# Nanobody variants against TusB

The target is sulfurtransferase complex subunit TusB, from Gammaproteobacteria.

Target sequence: MTTLYLLNRRHTAGQLTDLLAAGDTVVLCGDAVQCWQQHWPRQVSVHVLSEDALARNLTAPATQAGIDYPELVQLCGSHARVIAW

Starting nanobody, numbered sequentially along the chain: DVQLQESGGGSVQAGGSLTLSCTASGLYSNILAMGWYRQAPGKERELIATIILEDMIYYKDSVQGRFIITRDNTGDNTKSTVTLQMNRLKPEDTAVYYCNTLDSERSENTWGQGTRVTVSS

In silico complex, binder last:
Amino acid sequence: MTTLYLLNRRHTAGQLTDLLAAGDTVVLCGDAVQCWQQHWPRQVSVHVLSEDALARNLTAPATQAGIDYPELVQLCGSHARVIAW
Amino acid sequence: DVQLQESGGGSVQAGGSLTLSCTASGLYSNILAMGWYRQAPGKERELIATIILEDMIYYKDSVQGRFIITRDNTGDNTKSTVTLQMNRLKPEDTAVYYCNTLDSERSENTWGQGTRVTVSS
């Protein structure tokens, strides 16, 4: 079972990493886009909602790991479940 | 198990307004996203507006500022309605508009039958 996590809070990012399994995905939204450089497990896909990163002047994550809303919707549909973290 | 009932649509002059409505019924409160796609003749279906988790709202650039999407859940958790207010319509907005819901627990998409919108110059 693959899970996509929508993470929108910075301070809970560390708690999430202990729960992640291979094939899981993390999408960083809102203020959590600032966590893009933390240590994420290598078998987990990590994406940044580019609109939120650009709104916070974080151009590097928006270009290196960014997805837009149409991509986010498609990505959610390709996982077994989606959890708002 | 989700059923969608679409309403609205029709023909309007350029500059006019239309409101589309979509009610999802027969589901629990696990809808992750509700929104609209549109498909013009000979083109691919495109996402034009969606609401994710009640508060993450997306509009395609071509409709930003003209279309307003809102979502209303009934108090009994058996129905969710999403509304698309389409203002300052242009001939380029002519298409079939499809309501879509995405369920978070099964990641299943449900599509409406489509609602035709025609904008004449």

No binding measurements lie behind this document; every structure and outcome is a computed prediction.

## CDR2 and CDR3 against the target's strands and helix

The Leu53Val variant's affinity for the target is estimated to be far lower than that of the reference, meaning the best design so far, here the starting nanobody. Leu53, in the binder's CDR2, packs against the target's strand residues Leu6 and Ala84. With valine, the model finds no reliable way to place the binder. Valine is also hydrophobic, but it is shorter and branches next to the backbone, so it probably cannot reach the same surface.

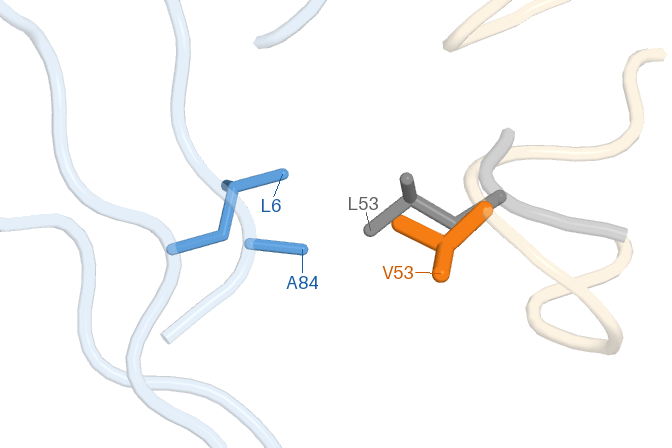
Leu53Val beside target Leu6 and Ala84, with the old side chain in gray, the new one in orange and the target's residues in blue. In every panel, a dashed line is a polar contact in that particular model; the discussion ignores those that don't recur across predictions.

The prediction for Leu102Ile is that it leaves binding about unchanged. In the binder's CDR3, Leu102 rests on Cys76 and Gly77 of a target helix. Isoleucine keeps Cys76 and trades Gly77 for Val73, which looks like an even exchange of nonpolar contact. The reference keeps its leucine.

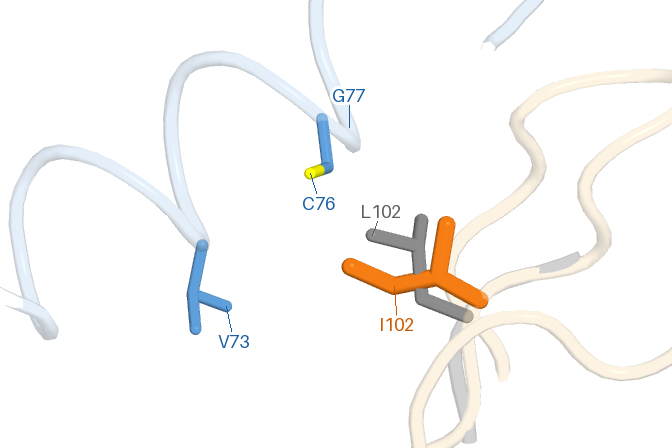
Leu102Ile with target Val73, Cys76 and Gly77.

Relative to the reference, Ile31Leu + Met56Gly is predicted to make the nanobody a much poorer binder. Ile31 in CDR1 has no consistent contact with the target, whereas Met56 in CDR2 lies against target Cys29 and Tyr69. The variant has no dependable bound structure. Glycine removes that packing side chain and loosens the backbone, making it the likelier cause, but neither mutation is tested alone.

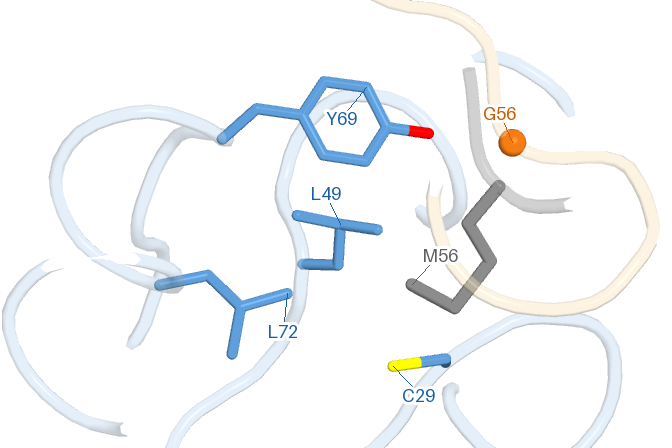
Met56Gly with target Cys29, Leu49, Tyr69 and Leu72.

Introducing Leu53Asn + Ser107Asn greatly decreases the predicted affinity. The pair puts a polar amide where Leu53 meets target Leu6 and Ala84. It also replaces Ser107 in CDR3, which hydrogen-bonds to the backbone of target Cys76 and His79 and sits against Gly77. No convincing complex emerges. The damage could come from either mutation or both, although the valine result already suggests that position 53 is sensitive.

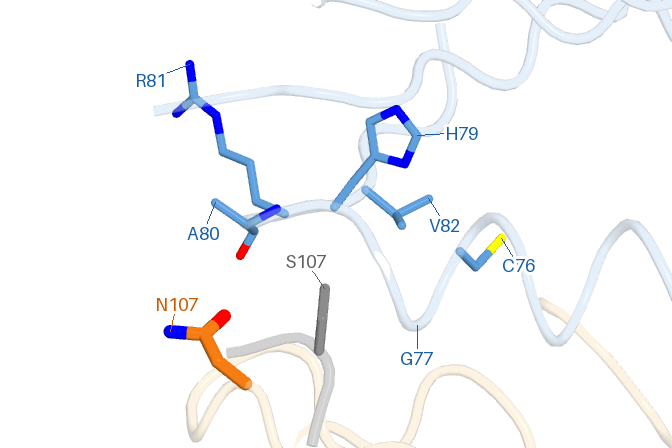
Ser107Asn, with the variant laid onto the earlier design's pose, near target Cys76, Gly77, His79, Ala80, Arg81 and Val82.

## CDR1 and the surface around target Tyr69 and Val73

With Ser29Phe, the model points to looser binding. Neither serine nor phenylalanine at this CDR1 position makes steady contact with the target. Yet the variant loses the backbone-to-backbone hydrogen bond between binder Ser104 and target Val82, along with the bond from binder Ser107 to the Cys76 backbone. The effect appears indirect, perhaps because the bulky ring shifts the loops.

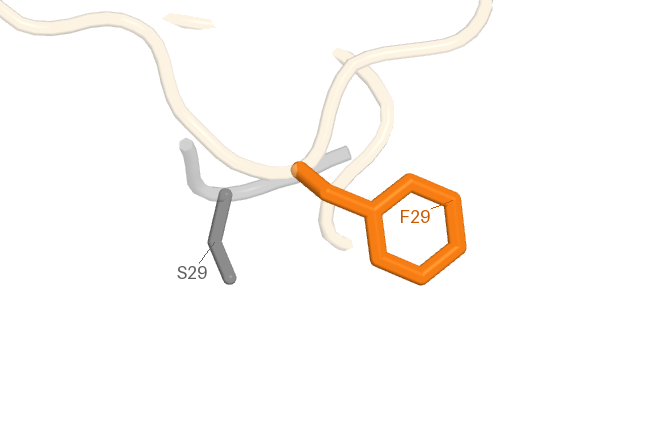
Ser29Phe, with no target residue close enough to be drawn.

The Met56Tyr variant's affinity is estimated to be lower than that of the reference. Tyrosine keeps methionine's contacts with target Cys29 and Tyr69, reaches Leu6 and forms a hydrogen bond to Asn8. Elsewhere, binder Ser104 loses its bond to Val82, and Ser107 loses both its bond to Cys76 and its packing on Gly77. The rigid ring may fit only by displacing the binder, so that local gains cost contacts in CDR3.

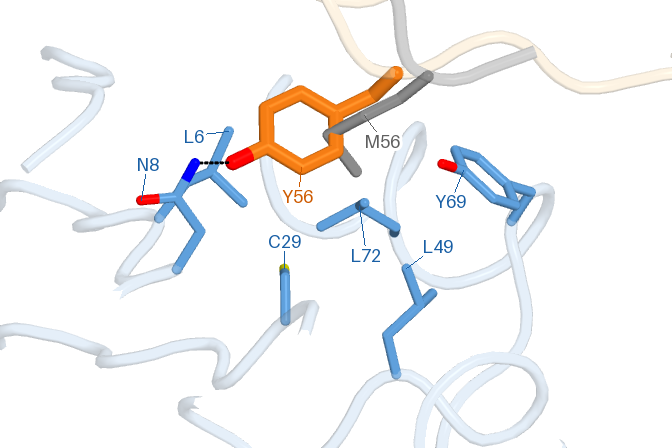
Met56Tyr with target Leu6, Asn8, Cys29, Leu49, Tyr69 and Leu72.

The prediction for Thr50Asn is that it weakens binding sharply. Thr50 in CDR2 only grazes target Val73, yet with asparagine the binder has no well-defined position on the target. So slight a contact does not explain the loss. Threonine's branched shape may help support the binder's own structure.

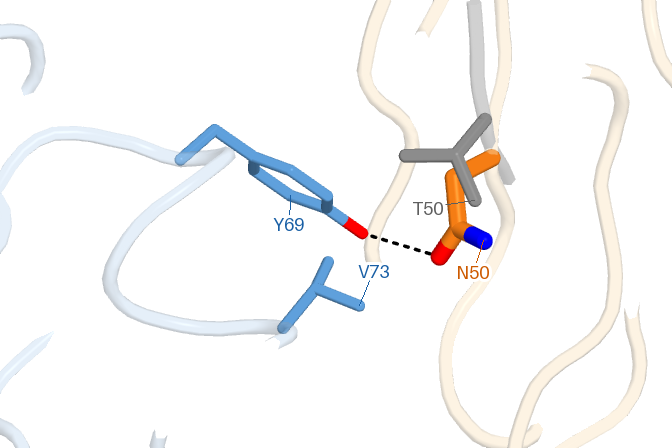
Thr50Asn with target Tyr69 and Val73.

Relative to the reference, Ala33Ile is predicted to make the nanobody a better binder. Ala33 in CDR1 makes no lasting contact, while isoleucine reaches Val73 and Cys76 on the target helix. The larger hydrophobic side chain probably fills space that alanine leaves empty. This variant becomes the reference, and Ile33 is carried forward.

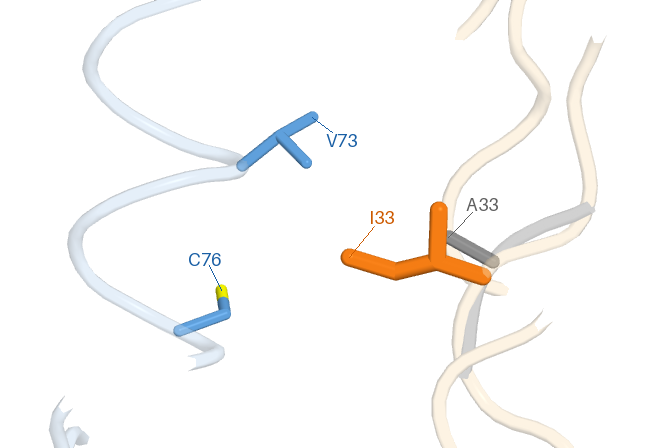
Ala33Ile with target Val73 and Cys76.

Introducing Ile52His decreases the predicted affinity by a wide margin. Ile52 in CDR2 packs against Tyr69 and Leu72 of the target helix, and with histidine the model cannot settle on a complex. A flat, polar ring is probably a poor match for this hydrophobic spot, where its nitrogens could be buried without partners.

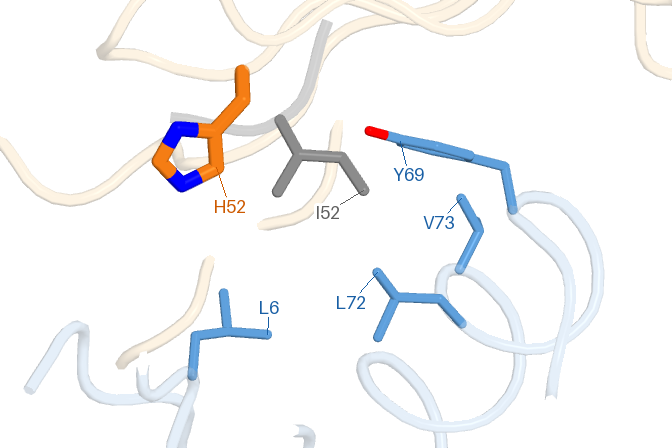
Ile52His, with the variant laid onto the earlier design's pose, near target Leu6, Tyr69, Leu72 and Val73.

With Met56Tyr, this time alongside Ile33, the model points to much looser binding. Tyrosine again adds target Leu6 to the contacts with Cys29 and Tyr69, but makes no hydrogen bond to Asn8. The backbone bond between binder Ser104 and target Val82 disappears once more. Its loss in both backgrounds supports the idea that a ring at position 56 disturbs how CDR3 sits.

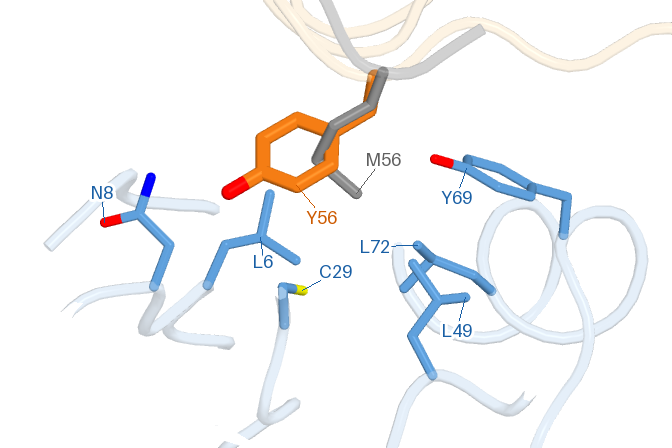
Met56Tyr in the Ile33 background, with target Leu6, Asn8, Cys29, Leu49, Tyr69 and Leu72.

The Thr50Ser variant's affinity is estimated to be far below that of the reference. Serine brushes target Val73 just as threonine does. However, binder Leu32 comes away from Cys76, and Ser107 loses its hydrogen bond to the His79 backbone. Serine keeps the hydroxyl and lacks only a methyl group, so this result and the asparagine one suggest that threonine's shape helps position neighboring residues.

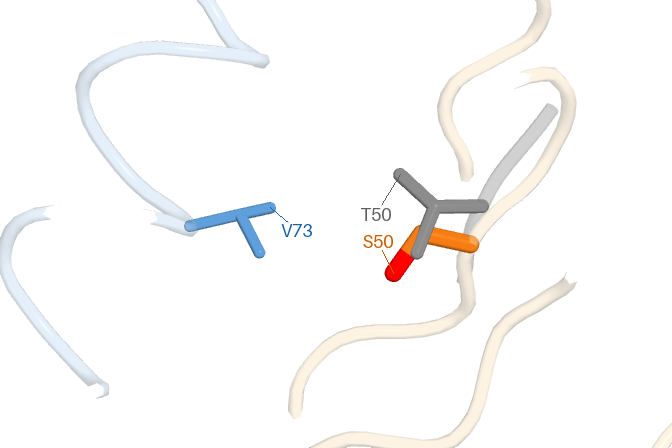
Thr50Ser with target Val73.

## The target's His79 loop and the Tyr69 end of its helix

The prediction for Ser107Leu is that it weakens binding. In the current reference, binder Ser107 hydrogen-bonds to the backbone of target His79. Leucine packs against His79 and Ala80 in the same loop, but its side chain cannot form that bond. The added nonpolar contact apparently does not make up for the missing hydroxyl.

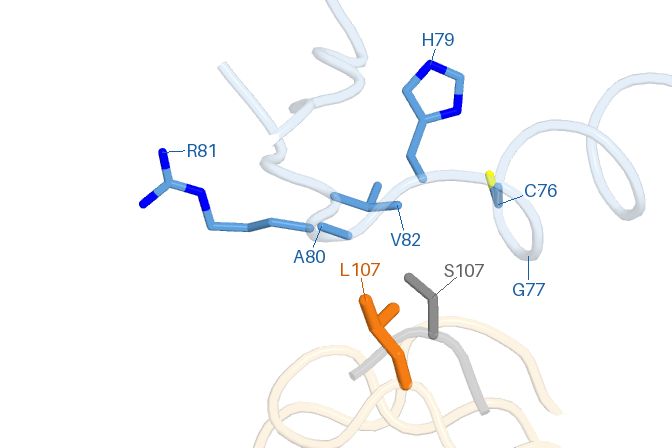
Ser107Leu with target Cys76, Gly77, His79, Ala80, Arg81 and Val82.

Relative to the reference, Ile57Asn + Tyr58Pro is expected to make the nanobody a far poorer binder. In CDR2, Ile57 makes only glancing contact with target Tyr69, while Tyr58 lies against Tyr69 and Pro70. The variant yields no trustworthy bound structure. Proline removes the aromatic surface and could distort the backbone, though its effect cannot be separated from that of the asparagine.

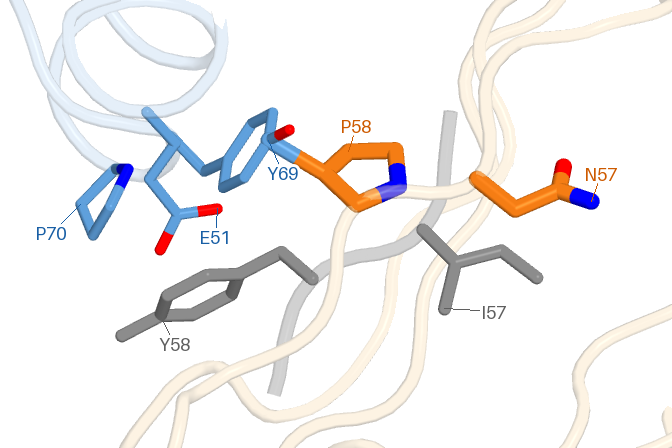
Ile57Asn + Tyr58Pro with target Glu51, Tyr69 and Pro70.

Introducing Ile52His + Glu105Lys greatly lowers the predicted affinity. Histidine again replaces the isoleucine that meets target Tyr69 and Leu72, and the binder again cannot be placed reliably. Glu105 in CDR3 only skims target Ala80 and Arg81. A lysine near that arginine might be repelled, but Ile52His alone already gives this outcome, so little can be learned about position 105.

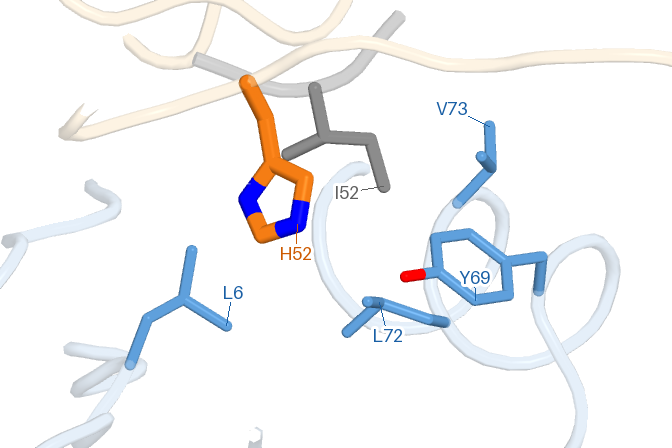
Ile52His, from the Ile52His + Glu105Lys variant, with target Leu6, Tyr69, Leu72 and Val73.

## Around target Pro70, Cys76 and Val82

With Tyr58Trp + Ser104Gly, the model points to tighter binding. Tryptophan packs on target Tyr69 and Pro70 as tyrosine does, and glycine retains the backbone hydrogen bond to Val82. Binder Leu32 loses contact with Cys76, and Leu53 with Leu6, so the contacts alone do not account for the gain. A broader ring may cover the helix better, or glycine may let CDR3 sit more easily against the target strand. Neither can be credited separately, and both are carried into the new reference.

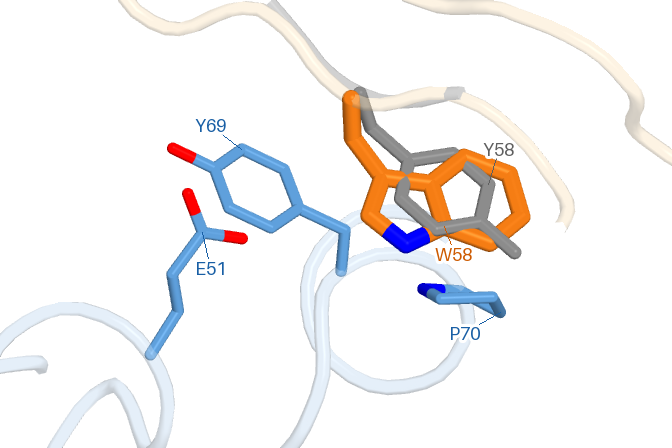
Tyr58Trp with target Glu51, Tyr69 and Pro70.

The Gly104His variant's affinity is estimated to be lower than that of the reference. Histidine only lightly touches target Arg81 and Val82, and the backbone bond to Val82 is gone, as is the bond from binder Ser107 to Cys76. Packing returns between binder Leu32 and Cys76, Leu53 and Leu6, and Leu102 and Gly77, but does not compensate. Since both serine and glycine allow the Val82 bond, a small residue is probably needed for the backbones to approach.

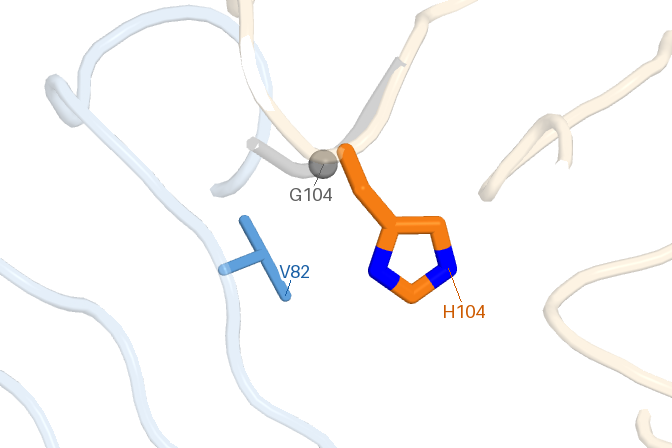
Gly104His with target Val82.

The prediction for Leu102Phe is that it strengthens binding. In this reference, binder Leu102 packs only on target Cys76, whereas phenylalanine spans Cys76, Gly77 and Val82. Binder Ser107 gives up its bond to the Cys76 backbone. Where isoleucine merely shifts the contact, the larger ring bridges helix and strand, which plausibly outweighs the lost bond. Phe102 is kept.

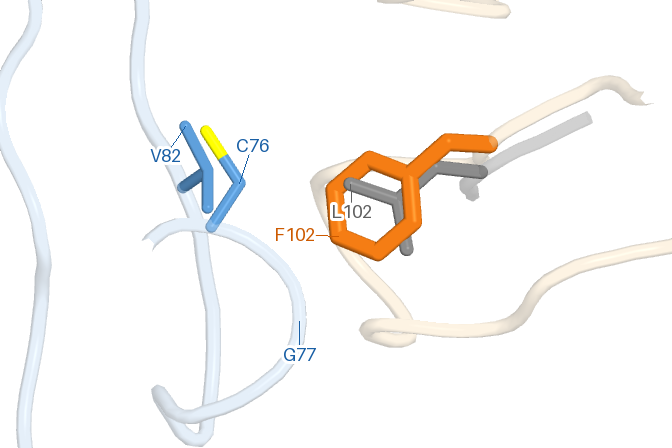
Leu102Phe with target Cys76, Gly77 and Val82.

## The resulting interface

The best design overall carries Ala33Ile + Tyr58Trp + Leu102Phe + Ser104Gly. It is predicted to bind far better than the starting nanobody, and its interface is modelled with confidence.

Final sequence: DVQLQESGGGSVQAGGSLTLSCTASGLYSNILIMGWYRQAPGKERELIATIILEDMIWYKDSVQGRFIITRDNTGDNTKSTVTLQMNRLKPEDTAVYYCNTFDGERSENTWGQGTRVTVSS

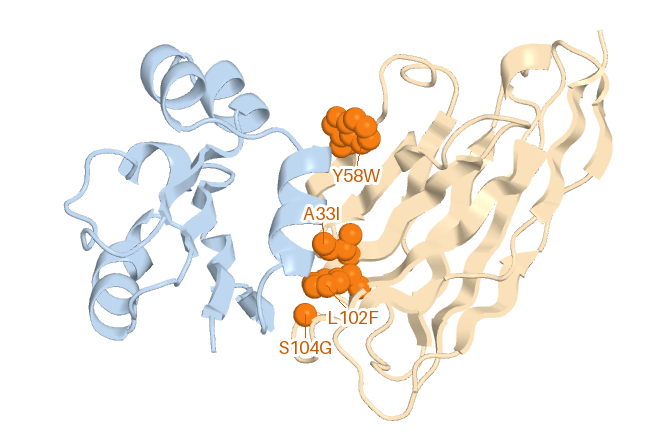
The whole final complex, with the target in pale blue, the binder in pale orange and the side chains that differ from the start as orange spheres.

## What TusB wants from a binder

The predictions favor hydrophobic coverage of the target helix from Tyr69 to Gly77. On the binder, this means isoleucine at 33 against Val73 and Cys76, isoleucine at 52 against Tyr69 and Leu72, and phenylalanine at 102 across Cys76, Gly77 and Val82. An aromatic residue at 58 covers Tyr69 and Pro70, with framework Leu47 also on Pro70. Tryptophan at 58 is favored only as tested, together with Gly104.

Against the target's strands, the favored design keeps aliphatic or flexible side chains: binder Leu32 on Leu6 and Val82, Leu53 on Ala84, and Met56 between Cys29 and the helix's Tyr69. Its hydrogen bonds go to the target backbone, with a small residue at 104 pairing with Val82 and serine at 107 bonding to His79.

The predictions argue against shortening Leu53, putting histidine at 52 or 104, tyrosine at 56 or leucine at 107. They also favor keeping binder Thr50 and avoiding phenylalanine at 29, although these positions make little or no contact. Extra packing appears to help when the backbone bond to target Val82 survives, and every variant modelled as bound without that bond is predicted to bind more weakly.